# Minibinder replacements against a bacterial RidA family protein

The target was a bacterial RidA family protein.

Target sequence: MKIEHINPTGLLKPKGYTHVITVEGGKTAYIAGQGAYDTNWNLVGEGDHYDQGKQSFTNLIMALEGVGATLESIVKCTIYVVGPNADTLTAVTNGMGNAAGKRIPPTASTMVGMERLAFDGMLVEIDAVAVVCQCPERSRT

Starting binder: QNYREEANNFVKKVKKYVKKKGSKKEFEKLKKEYEELDEKVDNLMLSIIIRLALEEAEREYKSQ

Here is the predicted structure of the unmutated complex.
């Protein structure tokens, strides 16, 4: 599996993200948008960008674990936020950081501010594309 | 270093500026502080946060 981070000089200097990530080989995982919902469809952290950032990112980490991936496996990430401003985005990123427990690696990343997500009270949604290295032992089959 | 504390402090400075309806000179100081911090920040969300804070200060200064 070969992953390259490419920042062409004709584009803006990136700040904590990569303009282009190329992947050759590996297993690609397309991860559906994760909202701040528990397994019973209860919204966790109603009215609270921090709690929803934390729960949404926790759910993303669980999805990654389900395919043997980690945060480092992510090559593309989109963060959707209702009502973005300095305070609400600070809350979101702090919640995500709490869920991660470590520095979140740079990816080909997008943040989108929007009027509304799919459900009432939904403030944060996060999707991702990850690539998982296939272990050399599996090549024996 | 992720500069999270510095970004948070900048947001607090902007809130104080907006609340007291700060002067043009104080805004220009904030803008210079933004530019210096922006050169150091290597985090997508933090870079957006400090930019949105500067835009809030700019809206206040222009409303005067």
């Amino acid at each position: 599996m070969k992953i390259e981070h490419i920042n062409p000089t004709g584009l803006l200097k990136p700040k904590g993200y990569t303009h282009v990530i190329t992947v050759e080989g590996g297993k690609t995982a397309y991860i559906a948008g994760q909202g701040a919902y528990d397994t019973n469809w209860n919204l966790v952290g109603e009215g609270d960008h921090y709690d929803q950032g934390k729960q949404s990112f926790t759910n993303l980490i669980m999805a990654l674990e389900g395919v043997g991936a980690t945060l480092e496996s992510i090559v593309k990430c989109t963060i959707y936020v209702v009502g973005p401003n300095a305070d609400t985005l600070t809350a979101v990123t702090n919640g995500m950081g709490n869920a991660a427990g470590k520095r979140i690696p740079p990816t080909a990343s997008t943040m989108v501010g929007m009027e509304r997500l799919a459900f009432d009270g939904m403030l944060v949604e996060i999707d991702a594309v990850a690539v998982v290295c296939q272990c050399p032992e599996r090549s024996r089959t | 270093q992720n500069y999270r504390e510095e970004a948070n402090n900048f947001v607090k400075k902007v809130k104080k500026y907006v609340k007291k309806k700060g002067s043009k000179k104080e805004f220009e100081k904030l803008k210079k502080e933004y530019e210096e911090l922006d050169e150091k920040v290597d985090n997508l969300m933090l870079s957006i946060i400090i930019r949105l804070a500067l835009e809030e200060a700019e809206r206040e200064y222009k409303s005067q």

All structures and binding outcomes described here were predictions, unsupported by experimental measurement.

## Isoleucine 49 to valine

Ile49, in the binder's third helix, rested on target Ala86, Leu89 and Thr90. The candidate scored above the starting design and became the reference. Valine kept the Leu89 and Thr90 contacts, and its smaller size may have let the binder settle differently: binder Asn2 and Asn8 reached target Arg103 and Asn94, while hydrogen bonds to target Lys15 and Gly16 were lost.

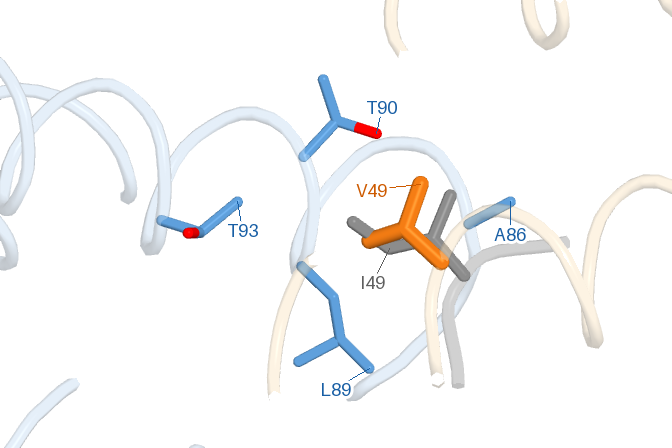
Isoleucine 49 to valine beside target Ala86, Leu89, Thr90 and Thr93, with the old side chain gray, the new orange and target residues blue. Each close-up shows one of several predicted models, with close polar atoms joined by dashes; the text follows the consensus of the predictions, so the two can differ.

## Lysine 15 to tyrosine, methionine 45 to histidine, leucine 52 to histidine

Binder Lys15, in the first helix, paired with target Asp87. In the third, Met45 lay against target Ile79, Leu89, Val92, Thr93 and Met111, and Leu52 against Asn85 and Ala86. This candidate scored far below the reference. No reliable complex emerged, possibly because a salt bridge disappeared and polar rings replaced hydrophobic side chains.

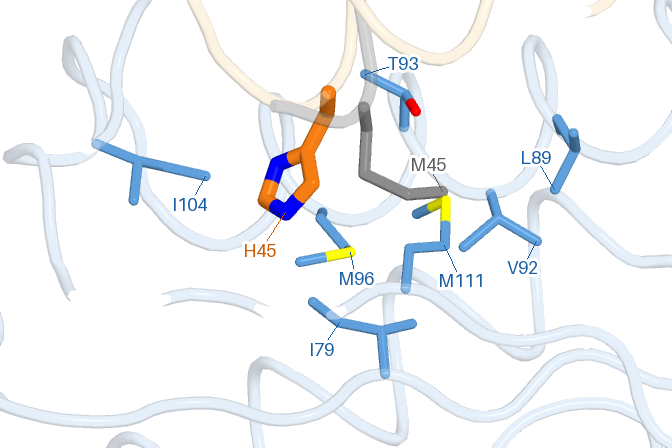
Methionine 45 to histidine among target Ile79, Leu89, Val92, Thr93 and Met111.

## Valine 49 to threonine

Binder Val49 touched target Leu89 and Thr90. Threonine scored about level with the reference, which was retained. The similarly shaped side chain kept both contacts, suggesting that a hydroxyl was tolerated here.

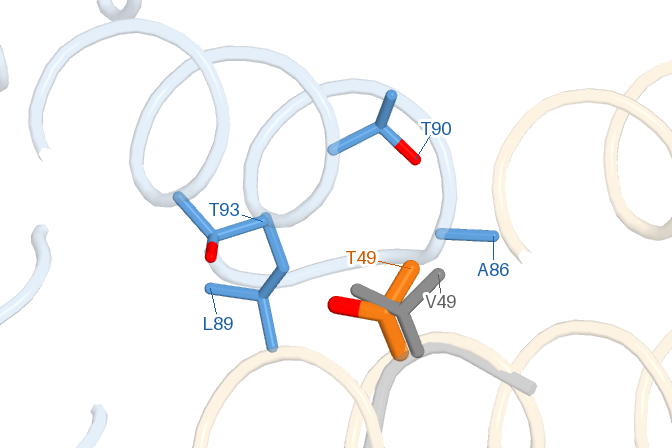
Valine 49 to threonine near target Leu89 and Thr90.

## Arginine 4 to glutamate

Arg4, in the binder's first helix, hydrogen-bonded to target Thr93 and Asn94. The replacement scored far below the reference, leaving the binder's placement uncertain. Shorter and oppositely charged, glutamate probably could not substitute for arginine's hydrogen-bond donors.

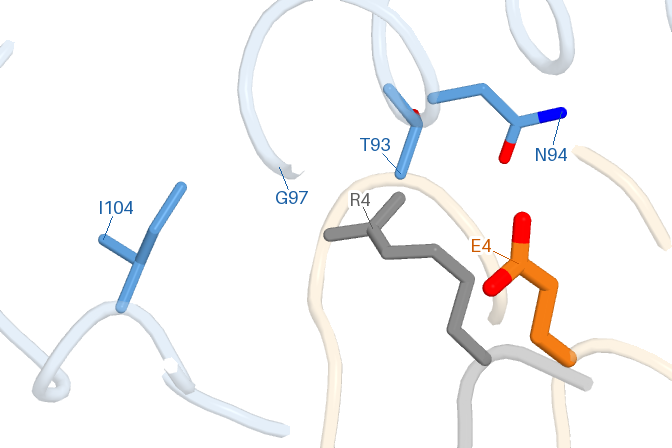
Arginine 4 to glutamate near target Thr93 and Asn94.

## Arginine 4 to lysine, valine 11 to alanine, methionine 45 to leucine

Binder Arg4 bonded to target Thr93 and Asn94, nearby Val11 grazed target Thr90, and Met45 occupied the hydrophobic patch around target Ile79. Together, the replacements scored far below the reference and gave no dependable structure. Preserving charge and hydrophobicity was apparently insufficient, though no single replacement could be blamed.

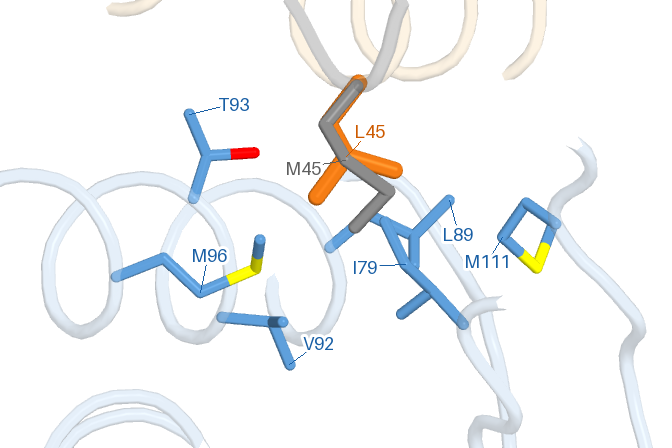
Methionine 45 to leucine among target Ile79, Leu89, Thr93 and Met111.

## Valine 11 to tyrosine, asparagine 43 to threonine, leucine 44 to serine

Binder Val11 and the loop residue Asn43 made only marginal contacts. Leu44, opening the third helix, lay on target Tyr17, Ser109 and Thr110 and shared a backbone hydrogen bond with Gly16. The candidate scored far below the reference, without a trustworthy placement. Serine's small, polar side chain was one plausible cause.

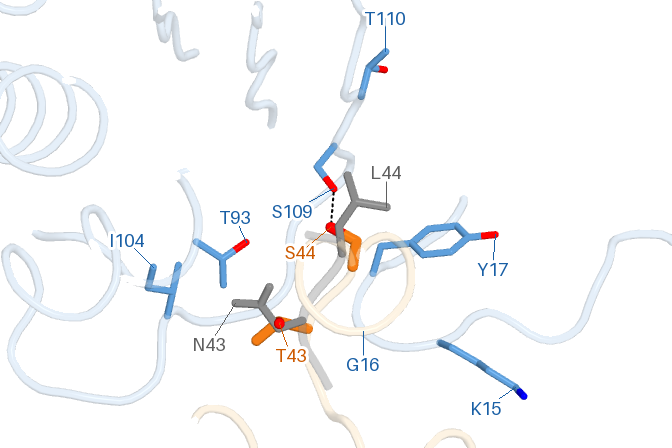
Leucine 44 to serine and asparagine 43 to threonine near target Gly16, Tyr17 and Ser109.

## Asparagine 43 to glycine

Binder Asn43 brushed target Gly16, Thr93 and Ile104. Glycine scored below the reference. It only skimmed target Lys15 and Gly16, and binder Asn2 lost target Arg103. Removing the side chain may have loosened the loop and left space unfilled.

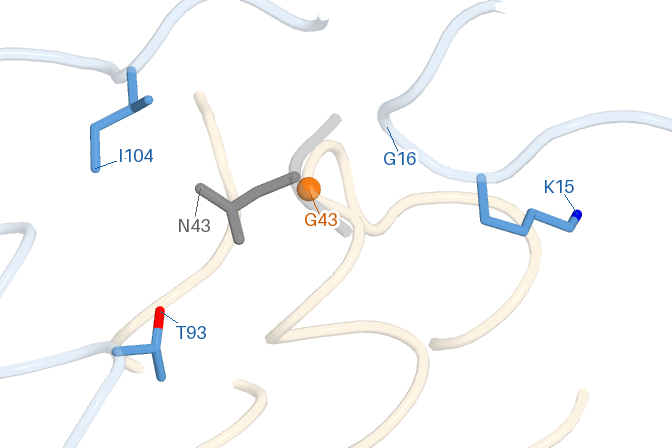
Asparagine 43 to glycine near target Lys15, Gly16, Thr93 and Ile104.

## Asparagine 8 to glutamine, leucine 44 to arginine, leucine 46 to glutamate

Binder Asn8 hydrogen-bonded to target Asn94, Leu44 rested on target Tyr17, and Leu46 grazed target Thr93. The combination scored far below the reference and could not be positioned reliably. Charged groups at the start of the third helix may have been costly to bury.

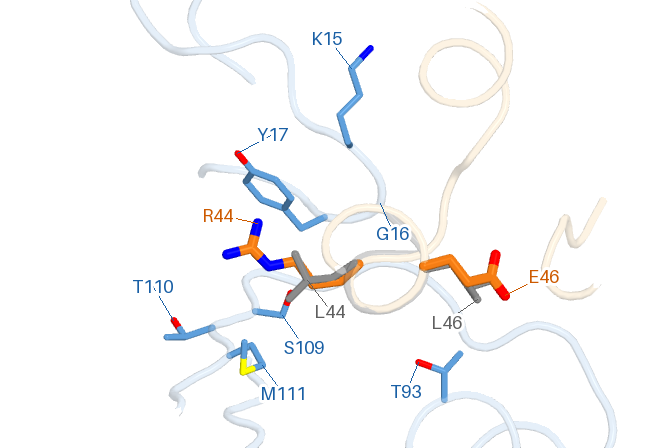
Leucine 44 to arginine and leucine 46 to glutamate near target Tyr17, Thr93 and Ser109.

## Arginine 4 to tyrosine

Binder Arg4 donated hydrogen bonds to target Thr93 and Asn94. With tyrosine, the candidate scored far below the reference. The ring lay against target Thr93, Asn94 and Gly97 without those bonds, suggesting that packing could not replace them.

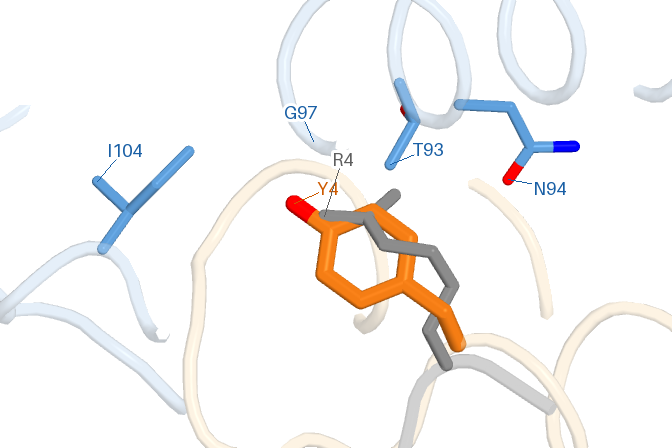
Arginine 4 to tyrosine beside target Thr93, Asn94 and Gly97.

## Aspartate 42 to asparagine, serine 47 to glutamate, alanine 53 to leucine

Asp42, in the binder's loop, formed a salt bridge with target Arg103. Third-helix residues Ser47 and Ala53 touched target Lys15 and, lightly, Ala86. This set scored far below the reference, with no credible arrangement. Losing the salt bridge or crowding target Lys15 could have contributed.

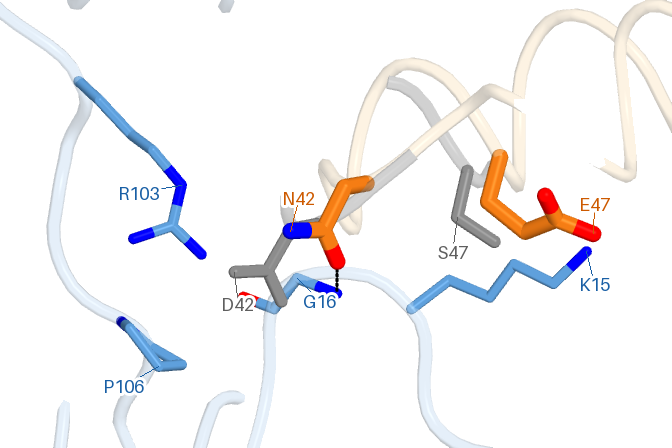
Aspartate 42 to asparagine and serine 47 to glutamate near target Lys15 and Arg103.

## Asparagine 8 to glutamine, aspartate 42 to glutamate, valine 49 to phenylalanine

Binder Asn8, Asp42 and Val49 engaged target Asn94, Arg103 and the Leu89–Thr90 pair, respectively. The candidate scored far below the reference, and its docking was uncertain. All three side chains grew, with phenylalanine perhaps the hardest to accommodate.

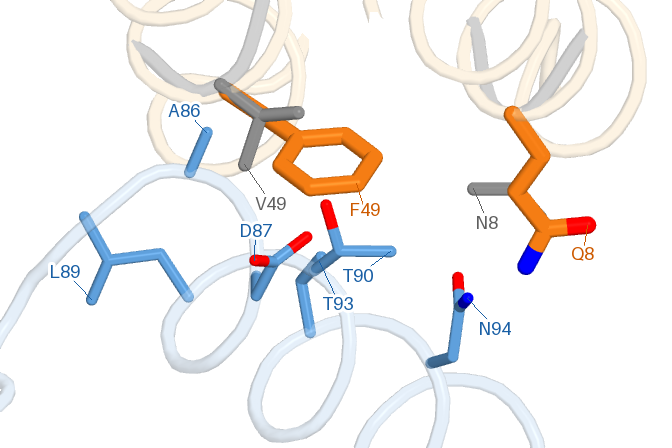
Valine 49 to phenylalanine and asparagine 8 to glutamine, laid onto the earlier design's pose, near target Leu89, Thr90 and Asn94.

## Aspartate 38 to glutamate, leucine 46 to lysine, valine 49 to isoleucine

Asp38, in the binder's second helix, paired with target Lys15. Binder Leu46 skimmed target Thr93, and Val49 met Leu89 and Thr90. The trio scored far below the reference, yielding no convincing complex. Isoleucine had been accommodated in the starting design, so it was unlikely to be the sole cause.

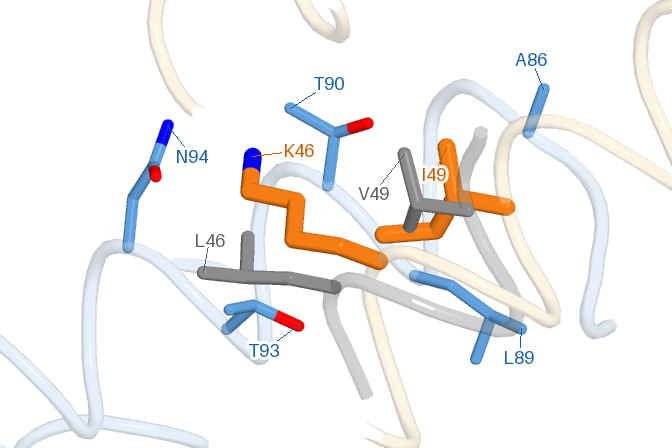
Valine 49 to isoleucine and leucine 46 to lysine near target Leu89, Thr90 and Thr93.

## Asparagine 43 to glutamate

Binder Asn43 lay at the fringe of target Gly16, Thr93 and Ile104. Glutamate scored above the reference and was carried forward. It packed against target Arg103 and Ile104 and hydrogen-bonded to the Ile104 backbone, so its extra length probably helped anchor the loop.

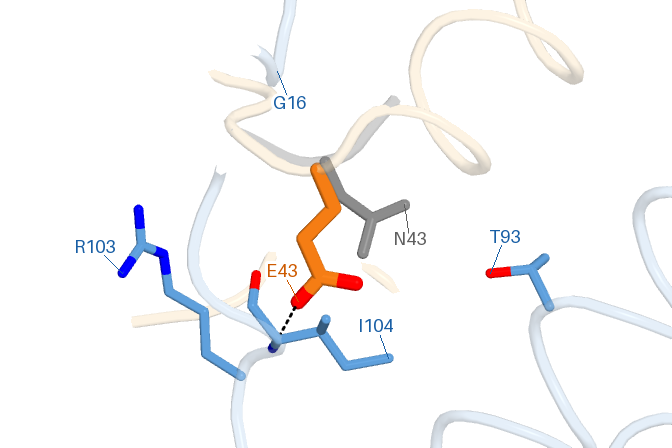
Asparagine 43 to glutamate beside target Arg103 and Ile104.

## Aspartate 38 to asparagine

Binder Asp38 formed a salt bridge with target Lys15. The candidate scored on a par with the reference and was not adopted. Asparagine kept the packing, while binder Glu39 took over the salt bridge, possibly compensating for the lost charge.

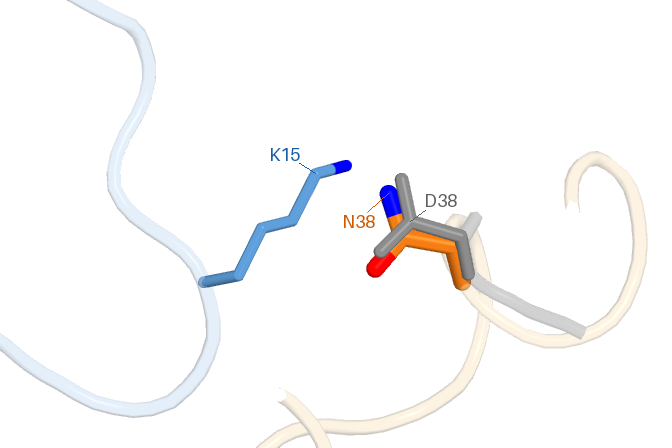
Aspartate 38 to asparagine beside target Lys15.

## Arginine 4 to threonine, aspartate 42 to glutamate, leucine 52 to valine

Binder Arg4 bonded to target Thr93 and Asn94, Asp42 paired with target Arg103, and Leu52 covered target Asn85 and Ala86. The result scored below the reference. Glutamate kept the salt bridge and valine added a contact with target Leu89, but threonine hardly reached Asn94. The missing arginine hydrogen bonds were a likely, though unisolated, cause.

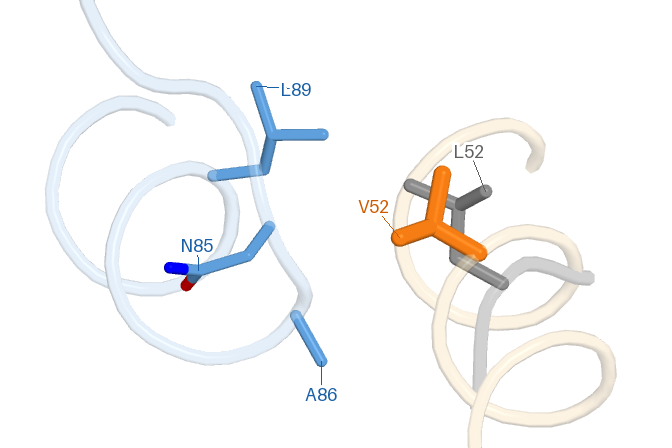
Leucine 52 to valine near target Asn85, Ala86 and Leu89.

## Glutamate 43 to tryptophan, leucine 44 to tyrosine, alanine 53 to tyrosine

Binder Glu43 contacted target Arg103 and Ile104, Leu44 lay on target Tyr17, Ser109 and Thr110, and Ala53 grazed target Ala86. This candidate scored above the reference and replaced it. Trp43 spread across target Thr93, Met96, Gly97 and Ile104, Tyr44 preserved leucine's contacts, and Tyr53 packed on target Ala86 and hydrogen-bonded to Asp87. Together, these contacts apparently outweighed the loss of binder Arg4's bonds to Thr93.

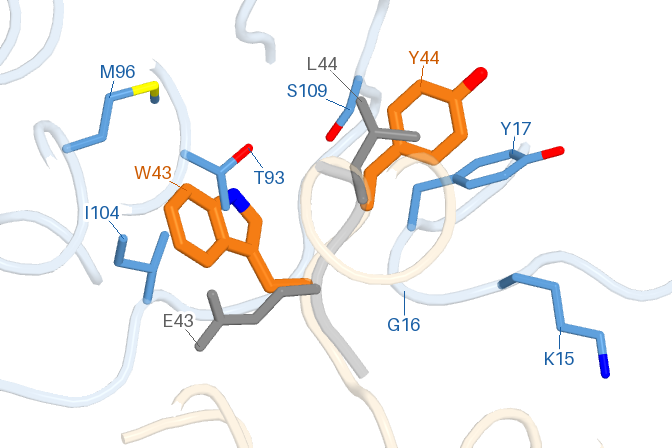
Leucine 44 to tyrosine and glutamate 43 to tryptophan near target Tyr17, Thr93, Met96 and Ile104.

## Tryptophan 43 to threonine

Binder Trp43 covered target Thr93, Met96, Gly97 and Ile104. Threonine scored far below the reference, and the complex became uncertain. Like asparagine and glycine, it was probably too short to engage this surface.

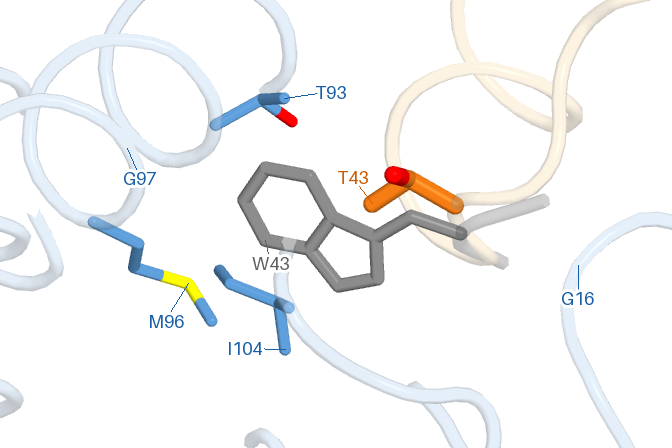
Tryptophan 43 to threonine near target Thr93, Met96, Gly97 and Ile104.

## Tyrosine 44 to phenylalanine

Binder Tyr44 rested on target Tyr17, Ser109 and Thr110, with a backbone bond to Gly16. Phenylalanine scored about even with the reference, which stood. It kept these interactions and also reached target Ile79 and Met111, suggesting that the hydroxyl was dispensable.

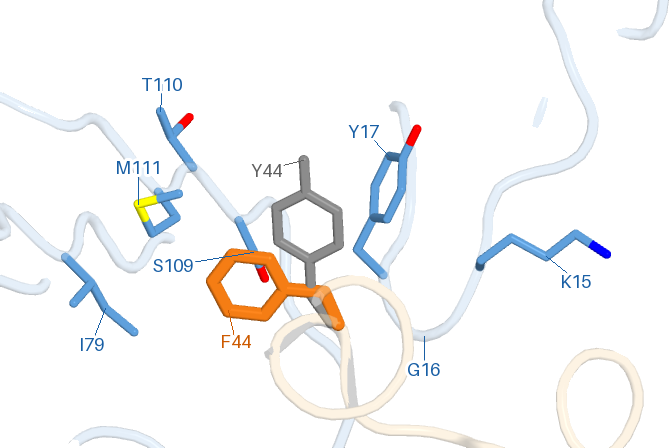
Tyrosine 44 to phenylalanine among target Tyr17, Ile79, Ser109 and Met111.

## Aspartate 38 to asparagine with Trp43 present

Binder Asp38 still paired with target Lys15. The replacement again scored level with the reference and was not kept. Asparagine packed on the lysine with no substitute salt bridge, implying that this charge pair contributed little.

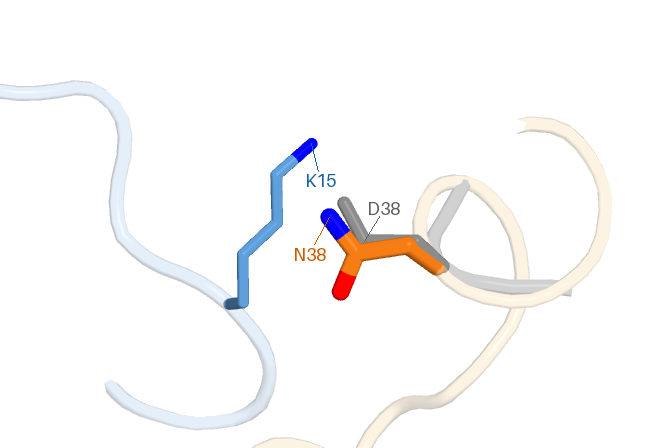
Aspartate 38 to asparagine next to target Lys15.

## The resulting design and the target's preferences

The best design carried Trp43, Tyr44, Val49 and Tyr53. It scored far above the starting binder, with a confidently predicted interface.

Final binder: QNYREEANNFVKKVKKYVKKKGSKKEFEKLKKEYEELDEKVDWYMLSIVIRLYLEEAEREYKSQ

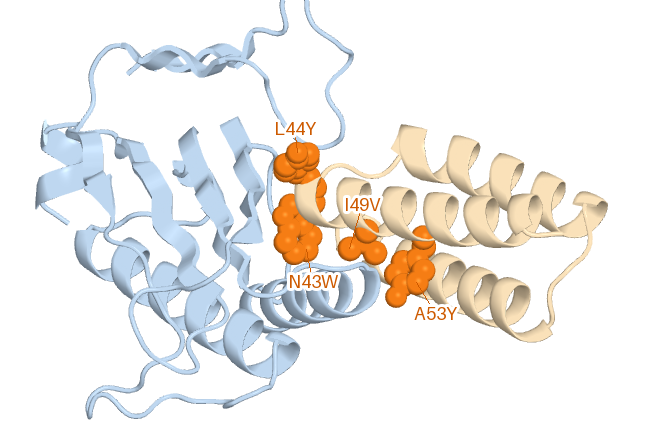
The final complex, with the target pale blue, the binder pale orange and side chains differing from the start as orange spheres.

The predictions favored a long side chain at binder position 43 that reached target Ile104, with tryptophan also covering Thr93, Met96 and Gly97. They favored arginine at position 4, hydrogen-bonding to target Asn94, and a small branched residue, valine or threonine, at 49 against target Thr90. Tyrosine and phenylalanine served equally at 44, beside target Tyr17, whereas the charge at 38 appeared optional.

Binder Met45 against target Ile79 and Met111, Asp42 with Arg103, Asn8 with Asn94, Lys15 with Asp87, and Tyr53 with Ala86 and Asp87 completed the main contacts, although these positions were changed only in combinations. The clearest things to avoid were replacing Arg4 and placing a short residue at 43. Less certainly, the predictions disfavored serine or arginine at 44, charges at 46 and bulk at 49.